Student: What surface does this antibody Fv cover on its target, a bacterial HTH MarR-type domain-containing protein? Here are the sequences.

Target: MKSSSNSNISSLESHLGFWLRFVSNHVSTQFSIQIEKEGVSISEWVALRHLFQSTESSTAELISALGMTKGAASKVVSRLEEKLYVKRVSNQVDKREQLLTLTSAGKAIVPRLATLADQNDAAFFECLSQSKRDALMGLLKEIATVHQLKKLPVD

Starting design: VH: EVQLVQSGAEVKKPGESLKISCKGSGYTAADLLVGWVRQMPGKGLEWMGIIIVEDSVTRYSPSFQGQVTISADKSITTAYLQWSSLKASDTAMYYCARVNYLRPWAQDHWGQGTLVTVSS VL: DIVMTQTPLSSPVTLGQPASISCRSSQSLKFSNSNNYFYWLQQRPGQPPRLLIYETSKRYSGVPDRFSGSGAGTDFTLKISRVEAEDVGVYYCMQTLKSPYTFGGGTKVEIK

A model of the two together, with the target as the first chain:
């Protein structure tokens, strides 16, 4: 959308990237509000979801998946351990390494948080018809594939 | 019907060991998180710590860290509270309670209590 | 540690009259905009404690509607609209926001 004429540069709002970020930021902000009522931050949620999908994860694998510094990831893990959602186990192959896994409490809270994530997504996108949602999803996935995007968003 | 059934009252001498139990009937090990609470004679409630029975993951109150051992046997859905060397000051009622992480961390079912008396 | 301070220590009440119990925490129990980590327990004479109110204001299963909880931040209240003989006992507040979990010192409700 162009809001000004005679500009020597494209308006910020003429870029698809602006609108993608604008919508994404609002989706994420509303989701953060909902899961913080359950005592979980966005970064903690991303860690929990990763561990739910994996049986075990090294600290290095988690740092890579979260896309954050070792110190920040260590703080996230420490908070999840304090909440009894995450535990450490010894790596049977490399005993110098500790692996991270969910406790039974962690395994139980993830589906509850995932339901909140689904509801948040629906609240933002159900204004579009199913065919428009499918088309949007297809276009986004096509772009991600062409550019070989691998790193998952964590915020 | 879900229940927490604790082992019976104990009369002990200082220096003796003791292990008391809390069995969850109608629970799976995955659903059984057990908190231990001390109530000294005529006093209020003190949180001692918690265990996830399925995982044996524990958290102690700092006041009880190194004073007691909390453990579990998931095959029989049972949590334990254990002393290696009892003191007279360990005389108290000890309750176990089921912790519900979805309410978040409320102690919503309680055992009947185990009275531990430590005297010469 | 979060210190939980209850007042009064003793609350003698005439049957059918209201009772009010206060609990103050040394730190805010607010997480985000929620006070979900605050509870009331009731311990009748000779019995184990039982959960009365969870998440500040929600009555647990089987708890009569004469019991109500309210509060936010550091200040919480349990009210009994009409005290009955079965309400005699000690009432404890409790927080689970931060380990170690802590209880108030208790308030004894008794019939005068």
């Amino acid at each position: 959308m162009k809001s000004s004429s005679n500009s020597n540069i494209s308006s910020l709002e003429s870029h698809l990237g602006f609108w993608l970020r604008f919508v994404s930021n609002h989706v994420s902000t509303q989701f953060s509000i909902q899961i913080e009522k359950e005592g979980v931050s966005i970064s903690e949620w991303v860690a929990l979801r990763h561990l739910f999908q994996s049986t075990e994860s090294s600290t290095a694998e988690l740092i890579s998946a979260l896309g954050m510094t070792k110190g920040a990831a260590s703080k996230v893990v420490s908070r999840l351990e304090e909440k009894l959602y995450v535990k450490r186990v010894s790596n049977q192959v490399d005993k110098r390494e500790q692996l991270l896994t969910l406790t039974s409490a962690g395994k139980a809270i993830v589906p509850r948080l995932a339901t909140l994530a689904d509801q948040n997504d629906a609240a933002f996108f159900e204004c579009l018809s199913q065919s428009k949602r499918d088309a949007l999803m297809g276009l986004l996935k096509e772009i991600a594939t062409v550019h070989q995007l691998k790193k998952l968003p964590v915020d | 019907e879900v229940q927490l059934v604790q082992s019976g009252a104990e009369v002990k001498k200082p220096g003796e060991s003791l292990k008391i139990s809390c069995k969850g009937s109608g629970y799976t090990a995955a659903d059984l998180l057990v908190g231990w609470v001390r109530q000294m004679p005529g006093k209020g409630l003190e949180w001692m710590g918690i265990i996830i029975v399925e995982d044996s993951v524990t958290r102690y109150s700092p006041s009880f860290q190194g004073q007691v051992t909390i453990s579990a046997d998931k095959s029989i859905t049972t949590a334990y509270l254990q002393w290696s060397s009892l003191k007279a000051s360990d005389t108290a009622m000890y309750y176990c309670a089921r912790v519900n992480y979805l309410r978040p961390w409320a102690q919503d079912h309680w055992g009947q209590g185990t009275l531990v008396t430590v005297s010469s | 540690d979060i210190v939980m301070t209850q007042t009064p220590l003793s609350s003698p009440v005439t049957l059918g009259q209201p009772a009010s119990i206060s609990c103050r925490s040394s730190q805010s129990l607010k997480f985000s905009n929620s006070n979900n980590y605050f509870y009331w327990l009731q311990q009748r004479p000779g019995q184990p404690p039982r959960l009365l109110i969870y998440e500040t204001s929600k009555r647990y299963s089987g708890v009569p509607d004469r019991f109500s909880g309210s509060g936010a931040g550091t200040d919480f209240t349990l009210k009994i609209s009409r005290v009955e003989a079965e309400d005699v006992g000690v009432y404890y507040c409790m927080q689970t926001l931060k380990s170690p979990y802590t209880f108030g010192g208790g308030t004894k409700v008794e019939i005068k």

Tutor: It covers parts of several helices, the adjoining loops and a little strand: target residues around E36 to G39, E81 to K87 and T103 to A108. Numbering is sequential along each chain, with no antibody scheme. Every structure and binding outcome we discuss is computed, and none is measured.

Student: With the starting design as the baseline, what does light-chain S99G do?

Tutor: S99, in CDR-L3, only grazes target E82. Predicted binding is about the same, so the baseline stays. The glycine backbone hydrogen-bonds to E82, while heavy-chain R59 loses its salt bridge to that residue. The two changes may offset each other.

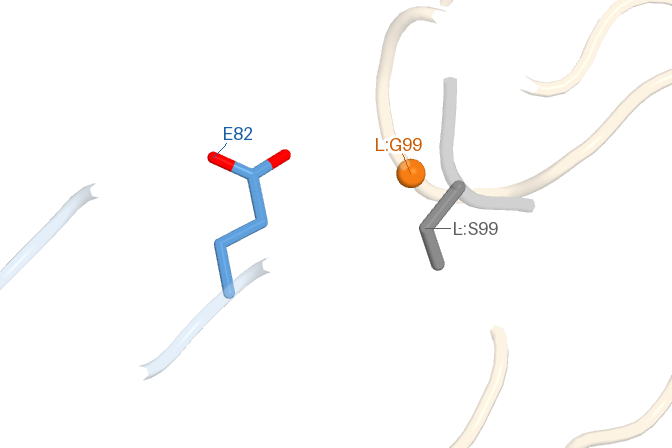
Light-chain S99G beside target E82, with the old side chain gray, the new one orange and target residues blue. The close-ups each come from a single predicted structure, whose polar contacts are dashed; a bond that most other predictions lack is treated as absent in the text.

Student: And light-chain N36Q?

Tutor: N36, in CDR-L1, hydrogen-bonds to the backbone of target K37. This candidate is inferior by the score and is dropped. It has no reliable docked position, so its contacts are unknown. Glutamine keeps the amide but is longer, which may spoil the spacing of that bond.

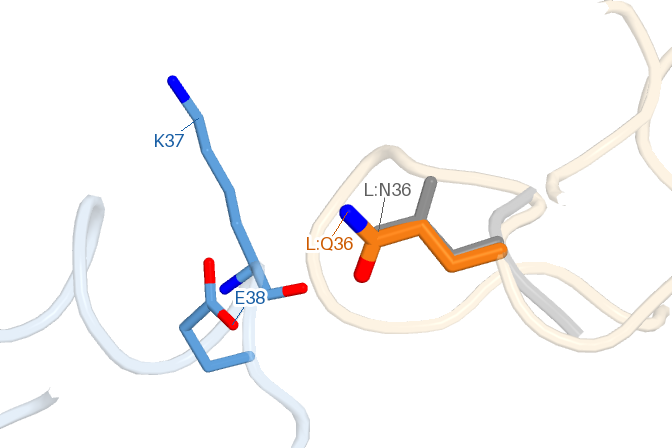
Light-chain N36Q laid onto the baseline's pose, near target K37 and E38.

Student: What about light-chain S32G, in the same loop?

Tutor: S32 rests against target E36. Predicted binding is stronger, and this candidate becomes the baseline. Glycine itself hardly reaches E36, but the backbone of light-chain N33 now hydrogen-bonds to it, and light-chain F31 gains contact with target V40. Removing the side chain probably lets the loop settle more favorably.

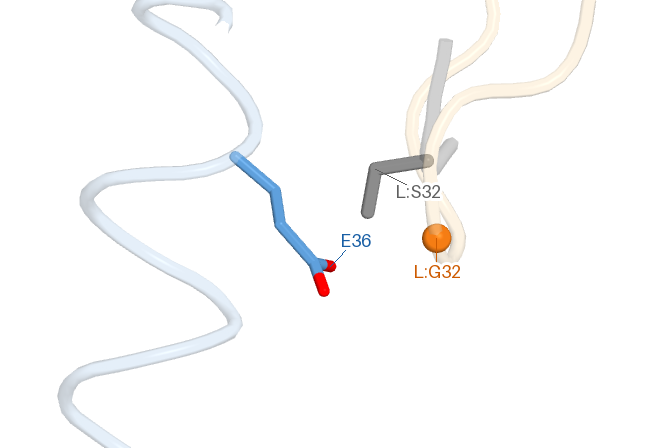
Light-chain S32G with target E36.

Student: How does light-chain F31R fare?

Tutor: This CDR-L1 ring lies across target E36, G39, V40 and S41. Computed binding goes down, so phenylalanine stays. The arginine sits near target K83, another positive charge, and the bond from light-chain N33 to E36 disappears, alongside some shifts in heavy-chain contacts. Lost packing and repulsion may both contribute on this baseline.

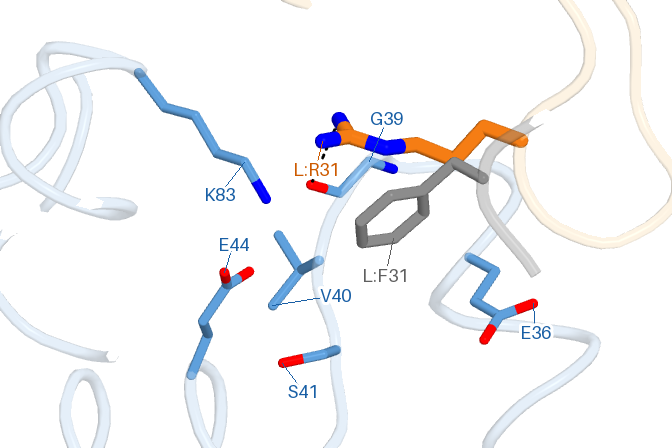
Light-chain F31R with target E36, G39, V40, S41 and K83.

Student: What happens with heavy-chain W105D?

Tutor: W105, in CDR-H3, presses against target K83, L84 and Y85. Predicted binding is weaker, and the substitution is set aside. Aspartate finds no lasting contact, heavy-chain L102 leaves target R112, and light-chain N33 loses its bond to target E36. A short, charged group seems a poor cover for this largely nonpolar patch.

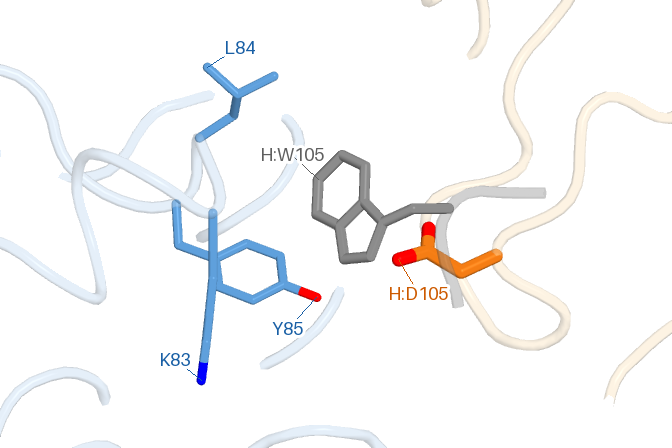
Heavy-chain W105D with target K83, L84 and Y85.

Student: And heavy-chain D55R?

Tutor: D55, in CDR-H2, forms a salt bridge with target K87, touches T103 and S104, and hydrogen-bonds to both the backbone and side chain of S104. Computed binding goes down sharply, so the baseline stands. The candidate cannot be placed with confidence. Presumably a long, positive side chain both repels K87 and fails to accept those hydrogen bonds.

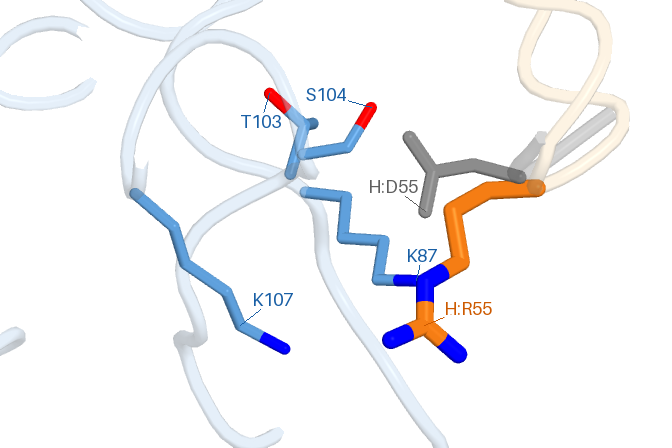
Heavy-chain D55R laid onto the baseline's pose, near target K87, T103, S104 and K107.

Student: What about a small, neutral residue there, heavy-chain D55T?

Tutor: It replaces the same links to target K87, T103 and S104. This candidate is far inferior by the score and is also dropped, with no trustworthy pose. Bulk and repulsion therefore seem not to be the whole story: losing the carboxylate may be enough.

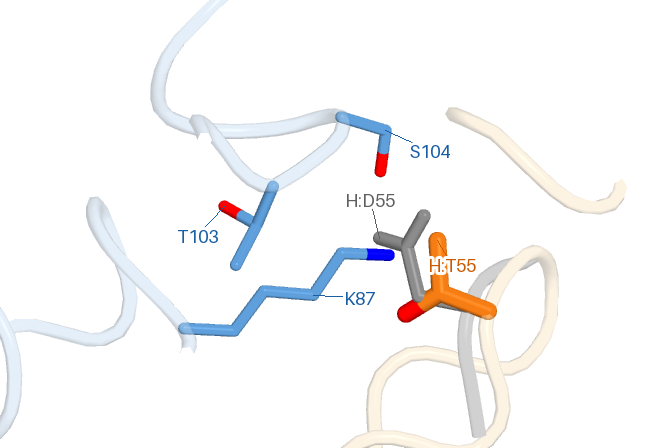
Heavy-chain D55T laid onto the baseline's pose, near target K87, T103 and S104.

Student: How does heavy-chain W105F compare with the baseline?

Tutor: Here the tryptophan on target K83, L84 and Y85 gives way to a smaller ring. Predicted binding is essentially unchanged, and tryptophan is retained. Phenylalanine contacts only K83. Taken with the aspartate result, this suggests that an aromatic, nonpolar group matters more than the full indole.

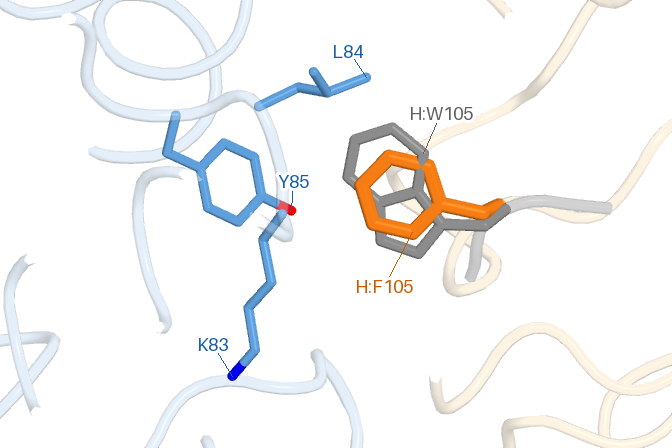
Heavy-chain W105F with target K83, L84 and Y85.

Student: What does light-chain S34V do?

Tutor: S34, in CDR-L1, touches target E36. The candidate is about level by the score, so serine stays. Valine reaches target K37 as well as E36, but extra nonpolar contact with these charged residues apparently adds little.

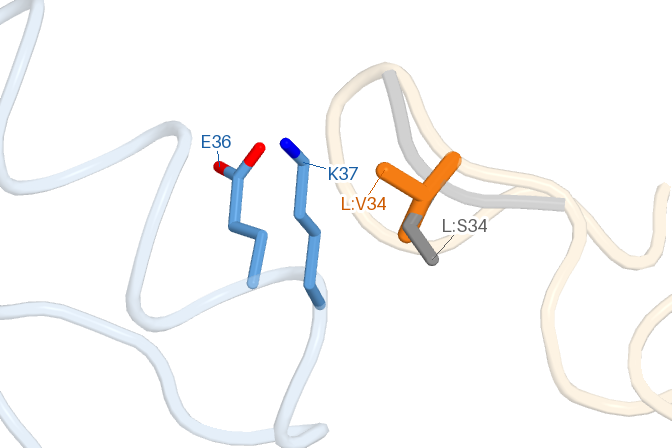
Light-chain S34V with target E36 and K37.

Student: And light-chain S99N?

Tutor: The serine still just brushes target E82. Computed binding holds roughly steady, and the baseline is kept. Asparagine makes fuller contact with E82, yet neither it nor glycine shifts the outcome, so this position probably contributes little.

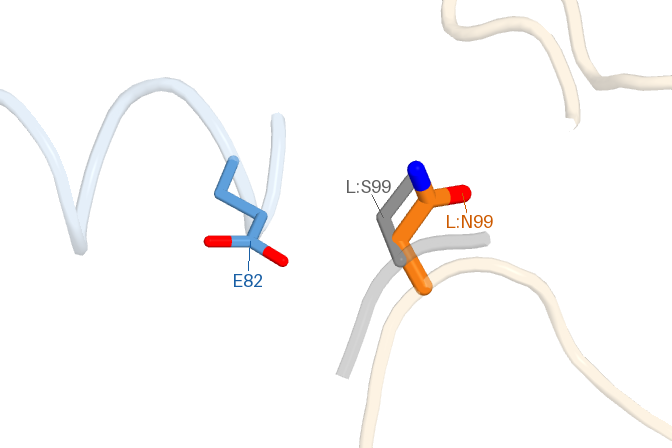
Light-chain S99N with target E82.

Student: What about light-chain Y37F?

Tutor: Y37, in CDR-L1, hydrogen-bonds to the backbone of target G39. Computed binding goes up, and the substitution joins light-chain S32G in the baseline. The phenylalanine ring now lies against G39. Heavy-chain Y101 gains contact with target A108, while heavy-chain I52 loses target L84. A hydroxyl must shed water to enter an interface, and perhaps this one's hydrogen bond does not repay that cost.

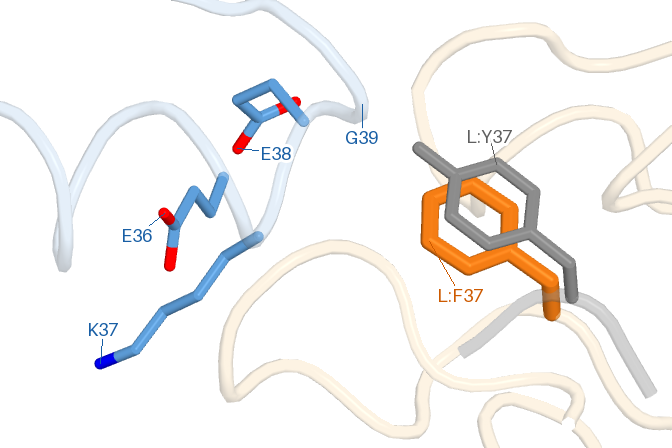
Light-chain Y37F with target E36, K37, E38 and G39.

Student: How does heavy-chain D55N fare?

Tutor: In this baseline, D55 still pairs with target K87, touches T103 and hydrogen-bonds to S104. Predicted binding is much weaker, so aspartate remains. There is no dependable pose to inspect. Asparagine has nearly the same shape without the charge, so together with arginine and threonine it points to the negative charge as the likely requirement.

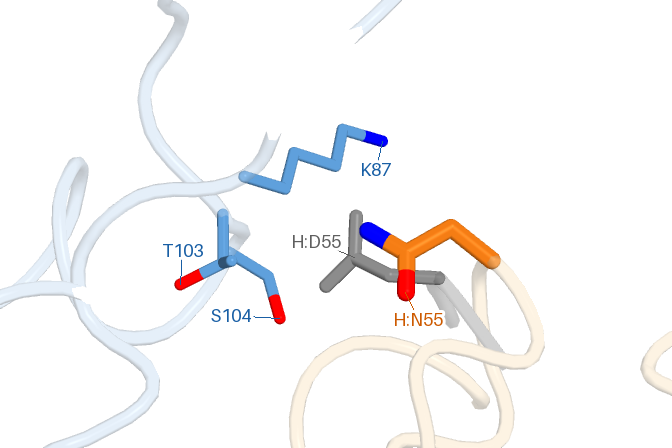
Heavy-chain D55N near target K87, T103 and S104.

Student: And heavy-chain R59K?

Tutor: R59, in CDR-H2, now leans on target E82. The score puts the two designs about even, and arginine stays. Lysine hydrogen-bonds to the E82 backbone and touches E82 and L84, while light-chain S34 loses target E36. Either long, positive side chain seems to suit this spot.

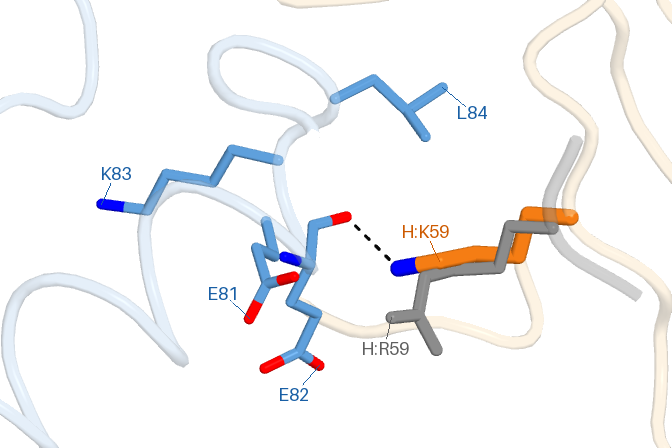
Heavy-chain R59K with target E81, E82, K83 and L84.

Student: What happens with light-chain S34D?

Tutor: The serine sits against target E36. With aspartate, predicted binding is weaker, and the candidate is discarded. The new side chain contacts target K37 instead, and light-chain N33 loses its backbone bond to E36. Since valine is tolerated here, the likely trouble is a negative charge next to that glutamate.

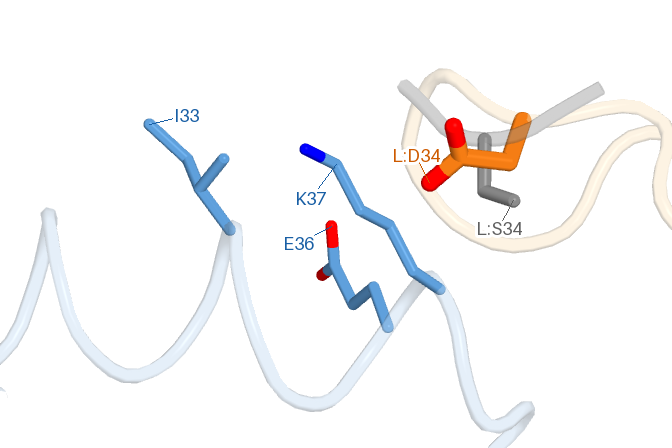
Light-chain S34D with target I33, E36 and K37.

Student: What does heavy-chain Y101V do?

Tutor: Y101, in CDR-H3, rests on target A105 and A108, along a helix. The candidate is superior by the score and becomes the baseline. Valine contacts A105 and I109. In the heavy chain, L102 also gains packing against target I109, D55 against target K87 and R59 against target L84. Meanwhile heavy-chain W105 loses target K83, and light-chain S34 loses target E36. The compact side chain may let the heavy-chain loops seat more snugly.

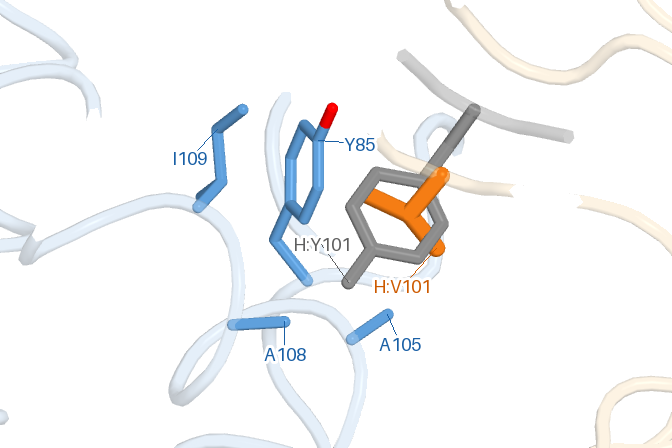
Heavy-chain Y101V with target Y85, A105, A108 and I109.

Student: And light-chain F31R on this baseline?

Tutor: Here F31 covers target E36, G39 and V40. Computed binding is about unchanged, so phenylalanine is kept. Arginine only skims target E36 and K37, and heavy-chain V101 loses target I109. The close approach to target K83 seen earlier is absent, which might explain the different outcome, though the contacts do not show why the lost packing costs so little.

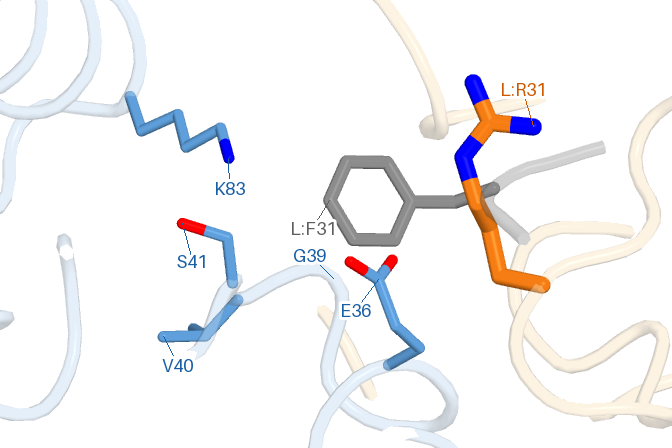
Light-chain F31R with target E36, G39, V40, S41 and K83.

Student: Which design is best overall?

Tutor: The one carrying light-chain S32G, light-chain Y37F and heavy-chain Y101V. Its predicted binding is far stronger than the starting design's, and its interface is modelled with confidence.

Final design: VH: EVQLVQSGAEVKKPGESLKISCKGSGYTAADLLVGWVRQMPGKGLEWMGIIIVEDSVTRYSPSFQGQVTISADKSITTAYLQWSSLKASDTAMYYCARVNVLRPWAQDHWGQGTLVTVSS VL: DIVMTQTPLSSPVTLGQPASISCRSSQSLKFGNSNNFFYWLQQRPGQPPRLLIYETSKRYSGVPDRFSGSGAGTDFTLKISRVEAEDVGVYYCMQTLKSPYTFGGGTKVEIK

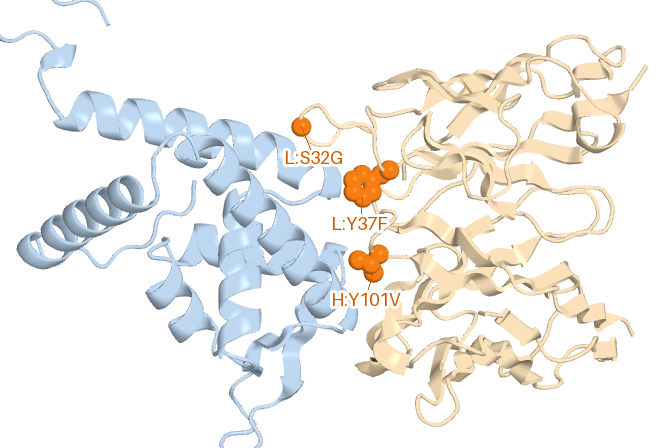
The whole final complex, with the target pale blue, the binder pale orange and side chains that differ from the start as orange spheres.

Student: So what does this target want from a binder?

Tutor: Above all, the predictions favor aspartate at heavy-chain 55, facing target K87 and S104. In CDR-H3 they favor a compact nonpolar residue at heavy-chain 101, against target A105 and I109, and an aromatic ring at heavy-chain 105, by target K83 to Y85. Along target E36 to V40, they favor glycine at light-chain 32, asparagine at 36 and phenylalanine at 37.

There is some freedom at light-chain 99, and heavy-chain 59 takes arginine or lysine. Phenylalanine is the safer choice at light-chain 31, where the effect of arginine depends on the rest of the design. The predictions argue against removing the charge at heavy-chain 55, lengthening light-chain 36 to glutamine, or placing aspartate at heavy-chain 105 or light-chain 34.